Reshaping a minibinder against a fungal THAP4-like protein

A tryptophan, with its broad indole ring, is the landmark of this site on a THAP4-like heme-binding beta-barrel domain-containing protein from Eurotiales. The binder is a 71-residue miniprotein with two helices facing the target. Every structure and every effect on binding described here comes from computer prediction, and none is measured.

Target sequence: MAPLGDTSIRNLSGTWEMDKTRSTDLDAVFKLQGVGWLTRKAVAASTATLRISQGPETDSDGLSTVPAEWMVLEPALTGGLKGVPEKRSLTWTETEHNDTLFGRVIILSHYISGEKLSDGRVRPLVELQSKLIGPDAISMLTEAVTMEQNVDGGAETVEKAFMHDFVRSVDGGWTAEQIWAVEVIDGEKLLTRRVVVLKGSSIESARVFYRLK

Starting binder: QIDFHYGGDPKEEARFLRQLARALRQELKEAEEEGGSSEKIEDIEEVIEALEEGIKYLEEAIDDDDDDDDQ

Each step alters the working design, the best binder so far. Substituted residues always belong to the binder.

1. Glutamate 27 to serine is paired with leucine 51 to tyrosine. Glu27, on the first helix, hydrogen-bonds to the target's Thr78, while Leu51, on the second, rests against target Leu38 and Ala42. The predicted effect on binding is negative. The variant has no reliable placement and is dropped. Serine may be too short or tyrosine too bulky, but their effects cannot be separated.

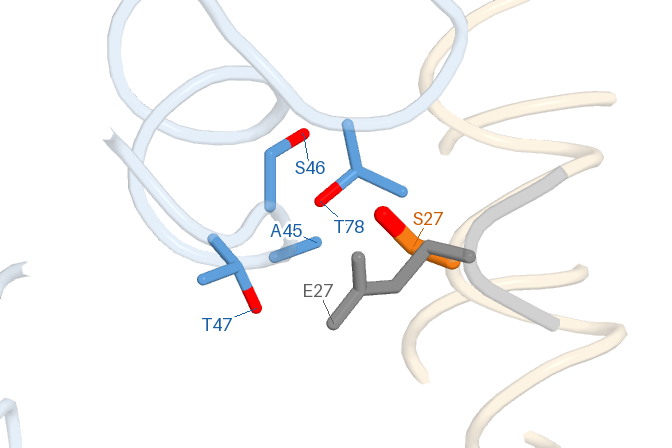
Glutamate 27 to serine near target Ser46, Thr47 and Thr78, with the old side chain gray, the new one orange and target residues blue. In every panel, a dashed line is a polar contact in that particular model; the discussion ignores those that don't recur across predictions.

2. Alanine 23 to aspartate comes with glutamine 26 to serine, both on the first helix. Ala23 lies against target Leu81, and Gln26 grazes target Gly79. The pair weakens predicted binding and is discarded. The binding position becomes uncertain, possibly because a charge is unwelcome beside a leucine.

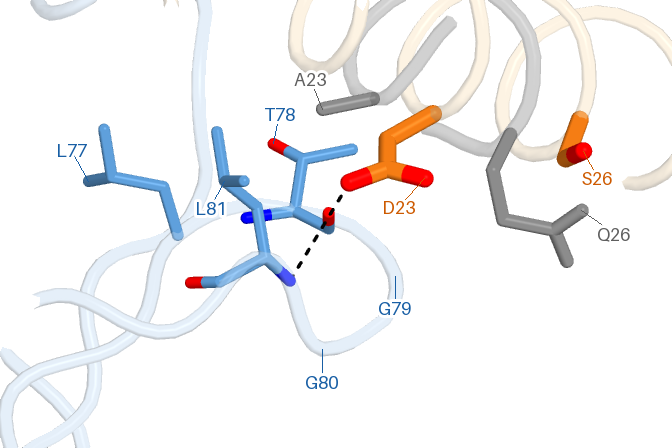
Alanine 23 to aspartate and glutamine 26 to serine beside target Leu77 through Leu81.

3. Consider glutamine 1 to serine, at the tip of the N-terminal loop, where Gln1 brushes target Trp37. Relative to the working design, predicted affinity is essentially neither raised nor lowered. Serine makes no lasting contact, suggesting that the original touch matters little. Gln1 stays.

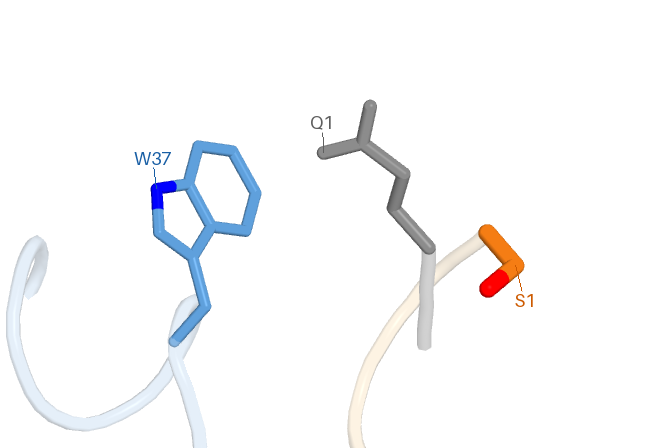
Glutamine 1 to serine near target Trp37.

4. Histidine 5 to glutamine alters a loop residue that skims target Thr100 and Leu101. The computed effect on binding is about neutral. Glutamine leans on Leu101 and hydrogen-bonds to its backbone, but a bond from a flexible loop may only repay the cost of holding it still. His5 stays.

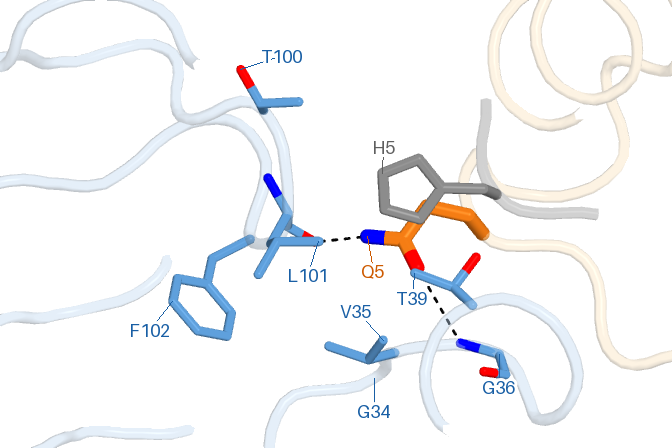
Histidine 5 to glutamine near target Thr100, Leu101 and Phe102.

5. This step combines glutamine 1 to methionine, aspartate 3 to asparagine, leucine 17 to tyrosine and leucine 51 to phenylalanine. Gln1 and Asp3 lightly touch target Trp37, with Asp3 also near Gly36. Both leucines meet target Leu38, and Leu51 also meets Ala42. The combination weakens modelled binding and is rejected. No dependable arrangement emerges. Two new rings might crowd Leu38, though no single substitution can be blamed.

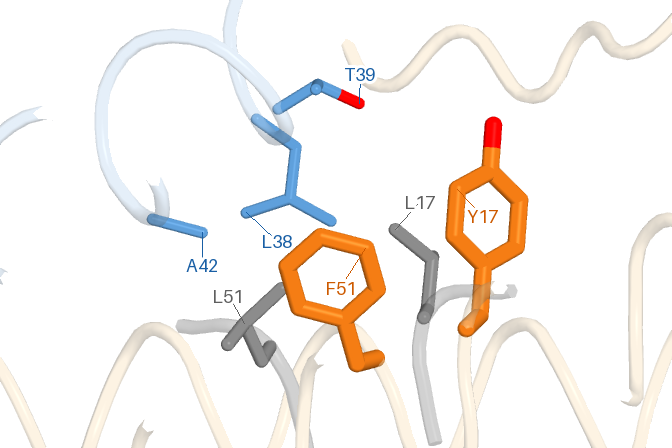
Leucine 51 to phenylalanine and leucine 17 to tyrosine around target Leu38, Thr39 and Ala42.

6. Consider leucine 17 to tyrosine alone, at the first helix's contact with target Leu38. Predicted affinity is raised, and Tyr17 enters the working design. Tyrosine keeps that contact, although the hydrogen bond from binder Glu27 to target Thr78 disappears. The ring may cover Leu38 better. The setback in step 5 therefore seems to come from the other substitutions or from the combination.

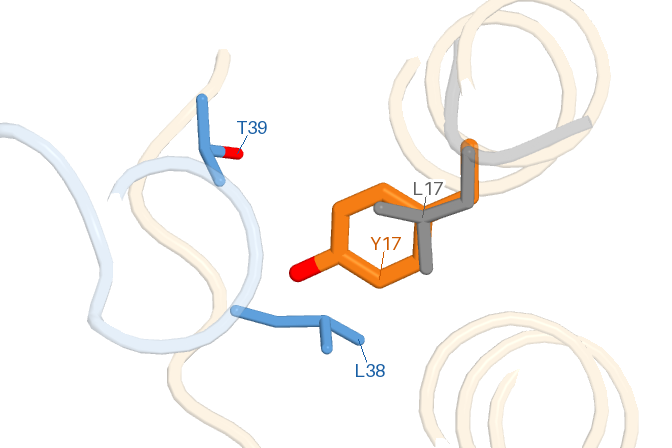
Leucine 17 to tyrosine beside target Leu38 and Thr39.

7. Lysine 40 to arginine changes a second-helix residue that has no consistent contact with the target. The predicted effect on binding is positive, and Arg40 is carried forward. Arginine lies near the target's Lys20, another positive charge, so the contacts do not explain the gain.

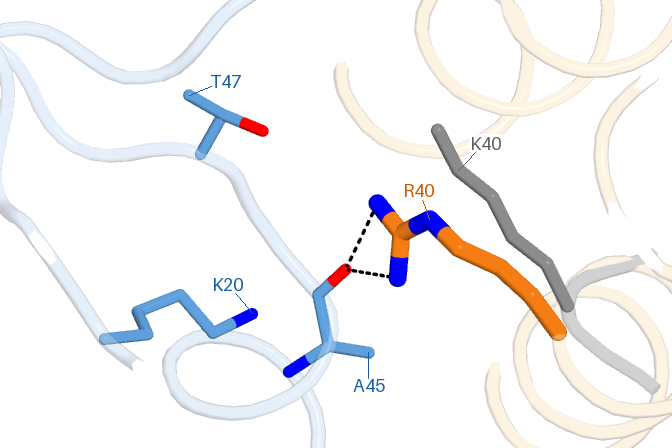
Lysine 40 to arginine with target Lys20, Ala45 and Thr47.

8. Alanine 50 to valine enlarges a second-helix side chain that just reaches target Leu38. The substitution weakens computed binding, so Ala50 stays. Valine does settle against target Trp37 and Leu38, but more contact is not automatically better. Its branching close to the backbone may suit the helix poorly.

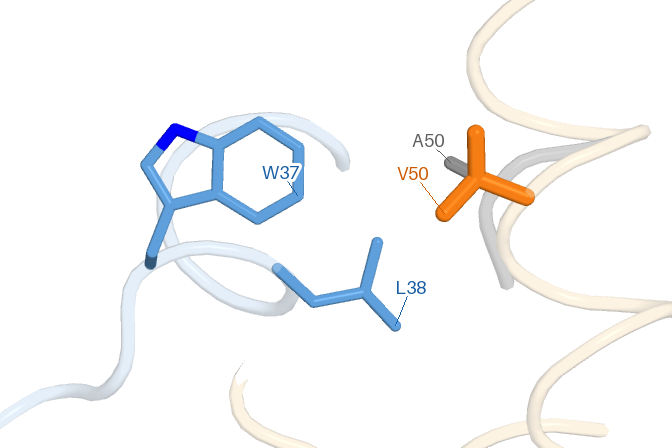
Alanine 50 to valine beside target Trp37 and Leu38.

9. Consider tyrosine 6 to aspartate with alanine 50 to aspartate. Tyr6, in the loop, grazes target Asp171 and Gly172, and Ala50 grazes target Leu38. Predicted affinity is raised, and both aspartates are kept. Asp50 forms a salt bridge with target Lys41. Asp6 has no regular partner, but binder Phe4 now lies against target Thr100 and Leu101. The charge pair is a plausible cause, though the loop may also contribute.

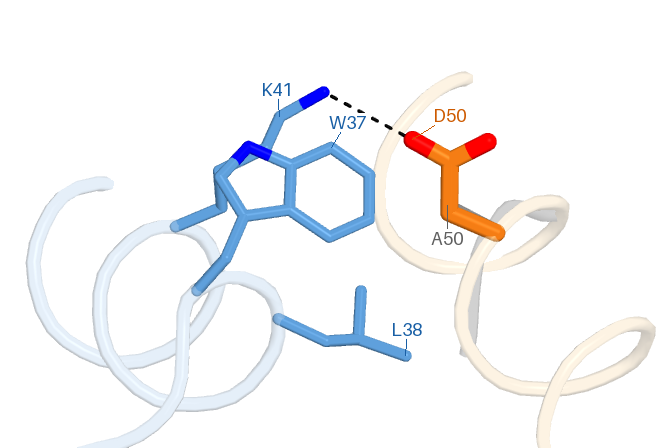
Alanine 50 to aspartate with target Trp37, Leu38 and Lys41.

10. Aspartate 6 to threonine, glutamine 26 to arginine, aspartate 50 to leucine and leucine 51 to methionine come together. Asp6 has no stable contact, while Gln26 meets target Gly79, Asp50 pairs with Lys41, and Leu51 meets Leu38. The predicted effect on binding is strongly negative, and none is kept. Thr6 remains unengaged, while Arg26 hydrogen-bonds to the target's Gly79 backbone, Leu50 meets Trp37, and Met51 meets Leu38 and Ala42. Binder Asp3 and His5 gain contacts as Phe4 loses its own. The missing salt bridge is one suspect among several.

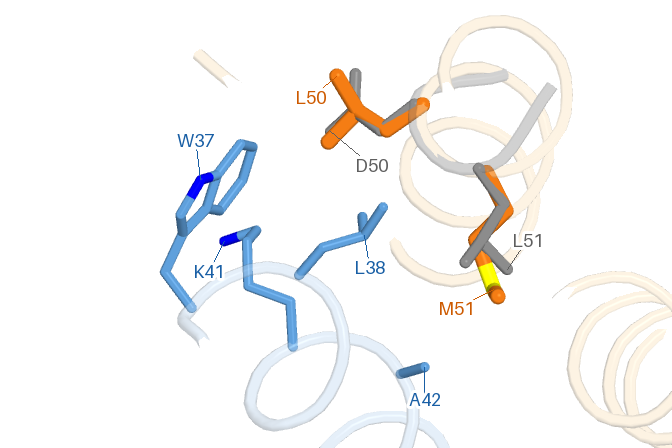
Aspartate 50 to leucine and leucine 51 to methionine facing target Trp37, Leu38, Lys41 and Ala42.

11. Glycine 54 to alanine adds a methyl group where the second helix skims target Leu38. It has no appreciable effect on predicted binding. Alanine touches Leu38 just as faintly, probably adding little buried surface. Gly54 stays.

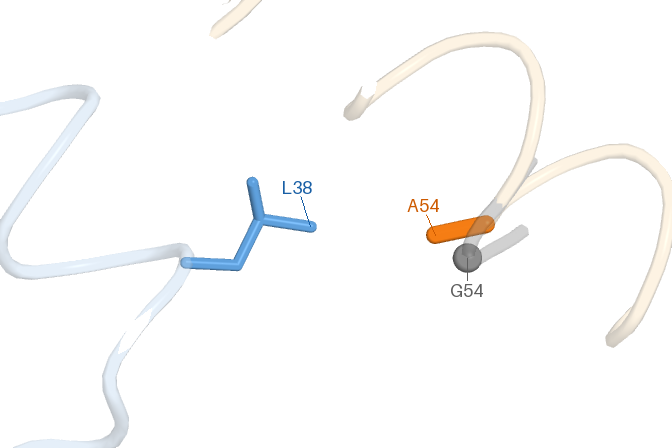
Glycine 54 to alanine near target Leu38.

12. Consider alanine 23 to lysine. Ala23 now makes light contact with target Thr78, Gly79 and Leu81. Predicted affinity is sharply lowered, and the substitution is discarded. The binder has no trustworthy placement, suggesting that this uncharged patch cannot accommodate a long, charged side chain.

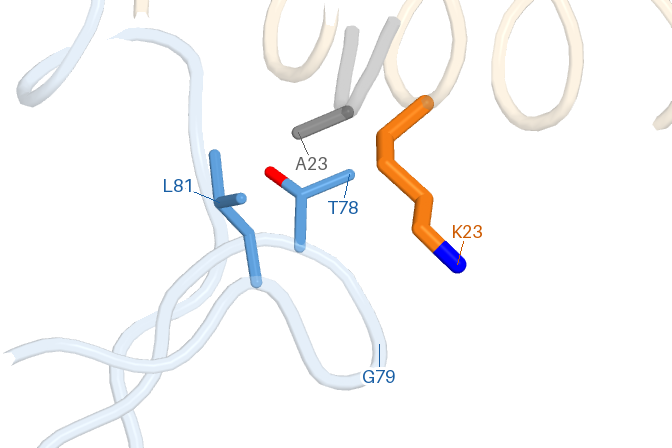
Alanine 23 to lysine facing target Thr78, Gly79 and Leu81.

13. Isoleucine 2 to serine accompanies alanine 23 to leucine. Ile2, in the loop, brushes target Asp99 and Thr100, and Ala23 brushes Thr78, Gly79 and Leu81. The computed effect on binding is strongly negative, so neither is kept. Ser2 holds no contact. Leu23 presses against target Thr78, Gly80 and Leu81, while binder Gln26 loses target Gly79. Ser2 may share responsibility, but limited room would fit all three replacements tried at position 23.

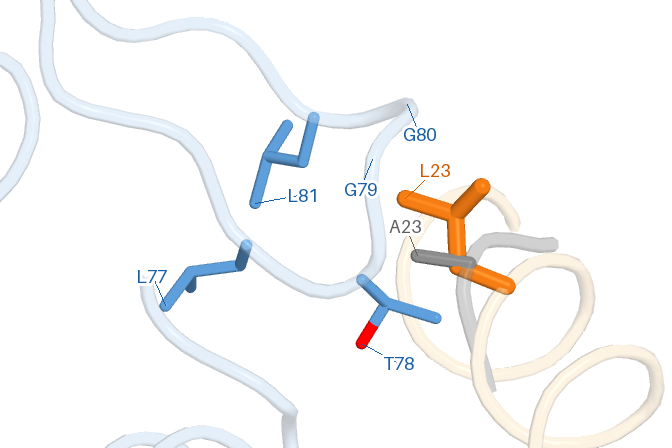
Alanine 23 to leucine beside target Leu77 through Leu81.

14. This step joins aspartate 3 to methionine, leucine 20 to glutamate, leucine 24 to glutamine and glutamate 30 to glutamine. Asp3 grazes target Gly103, and Glu30 grazes Thr78. On the first helix, Leu20 covers target Thr39, Ala42 and Leu81, and Leu24 covers Ala42 and Ala45. The set greatly weakens predicted binding and is rejected. No convincing complex forms. Burying a charge at position 20 is a likely cost, though it is not tested alone.

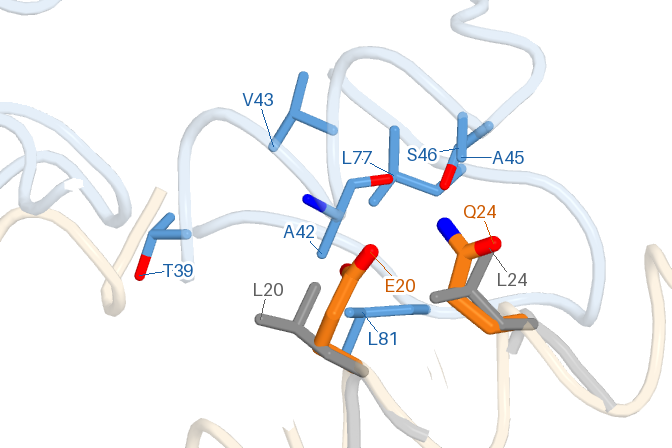
Leucine 20 to glutamate and leucine 24 to glutamine, laid onto the earlier design's pose, near target Thr39, Ala42, Ala45 and Leu81.

15. Consider glycine 7 to arginine, at a loop position with no persistent target contact. Predicted affinity is hardly raised or lowered, so Gly7 stays. Arg7 hydrogen-bonds to the backbone of target Thr100, and binder Asp6 to that of target Gly36. Binder Phe4 leaves Thr100 and Leu101, so gains and losses may cancel.

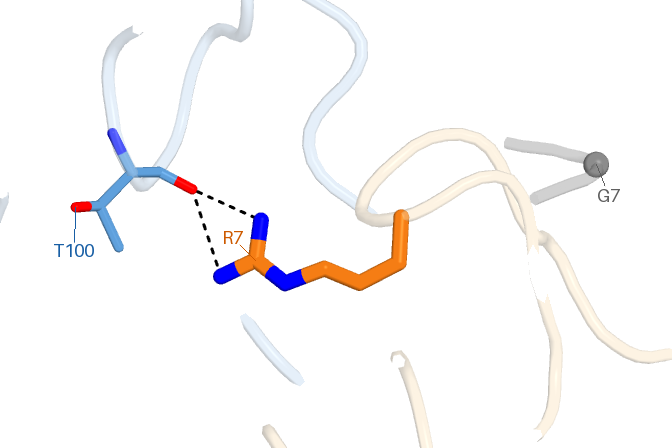
Glycine 7 to arginine near target Thr100, with the old binder laid onto the new pose.

16. Glycine 7 to arginine is combined with leucine 24 to asparagine, glutamine 26 to histidine and glutamate 46 to aspartate. Gly7 is unengaged, while Leu24 covers target Ala42 and Ala45, Gln26 meets Gly79, and Glu46, on the second helix, skims Lys41. The predicted effect on binding is positive, and all four are kept.

The binder shifts on the target. Arg7 bonds to the target's Thr100 backbone, Asn24 hydrogen-bonds to Ser46 and the Ala42 backbone, and His26 lies against Thr78 and Gly79. Asp46 has no regular contact. Binder Asp3, Phe16 and Ala23 gain target Gly36, Leu81 and Leu77, respectively, while binder Phe4 loses its contacts and Leu20 loses Leu81. Since Arg7 alone is about neutral, the gain probably needs some of its companions, perhaps through this reseating.

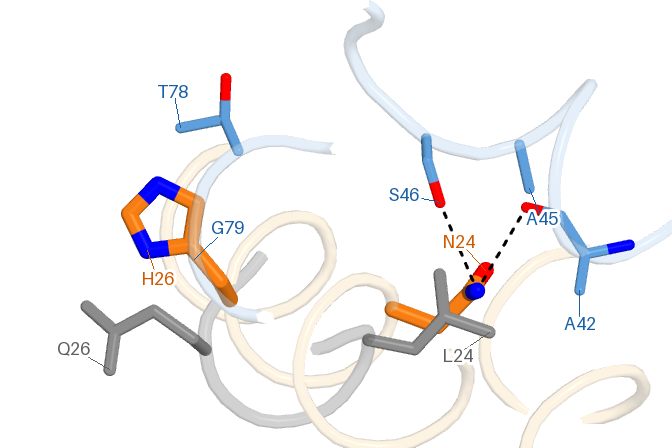
Leucine 24 to asparagine and glutamine 26 to histidine with target Ala42, Ala45, Ser46, Thr78 and Gly79.

The design from step 16 is the best overall, with a confidently modelled interface and far better predicted binding than the start. It carries Asp6, Arg7, Tyr17, Asn24, His26, Arg40, Asp46 and Asp50.

Final binder: QIDFHDRGDPKEEARFYRQLARANRHELKEAEEEGGSSERIEDIEDVIEDLEEGIKYLEEAIDDDDDDDDQ

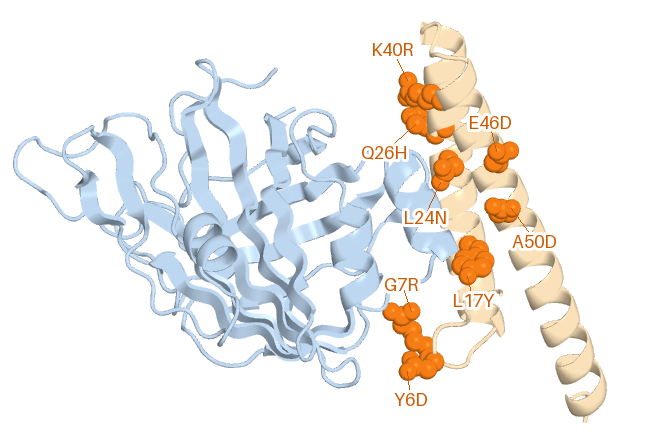
The whole final complex, with the target pale blue, the binder pale orange and side chains that differ from the start as orange spheres.

The predictions favor a largely nonpolar center. Binder Tyr17, Leu20, Val47 and Leu51 cover the target helix around Leu38 and Ala42, while Phe16 and Gln19 meet target Leu81. Tyrosine is preferred to leucine at position 17, and a small alanine at position 23 faces target Leu77.

Around that center, they favor well-placed polar groups: binder Asp50 opposite target Lys41, Asn24 bonding to target Ser46 and the Ala42 backbone, and Glu27 bonding to target Thr47, with His26 over target Thr78 and Gly79. Asp50, Asn24 and His26 each arrive in groups, so their individual worth is uncertain. Arg40 is favored without a clear structural reason, and extra hydrogen bonds from the N-terminal loop bring little alone.

The predictions argue against larger or charged side chains at binder position 23 and against valine or leucine at 50. Charge at 20 and aromatic rings at 51 also appear unfavorable, although apart from Lys23 and Val50, all these warnings rest on combined substitutions.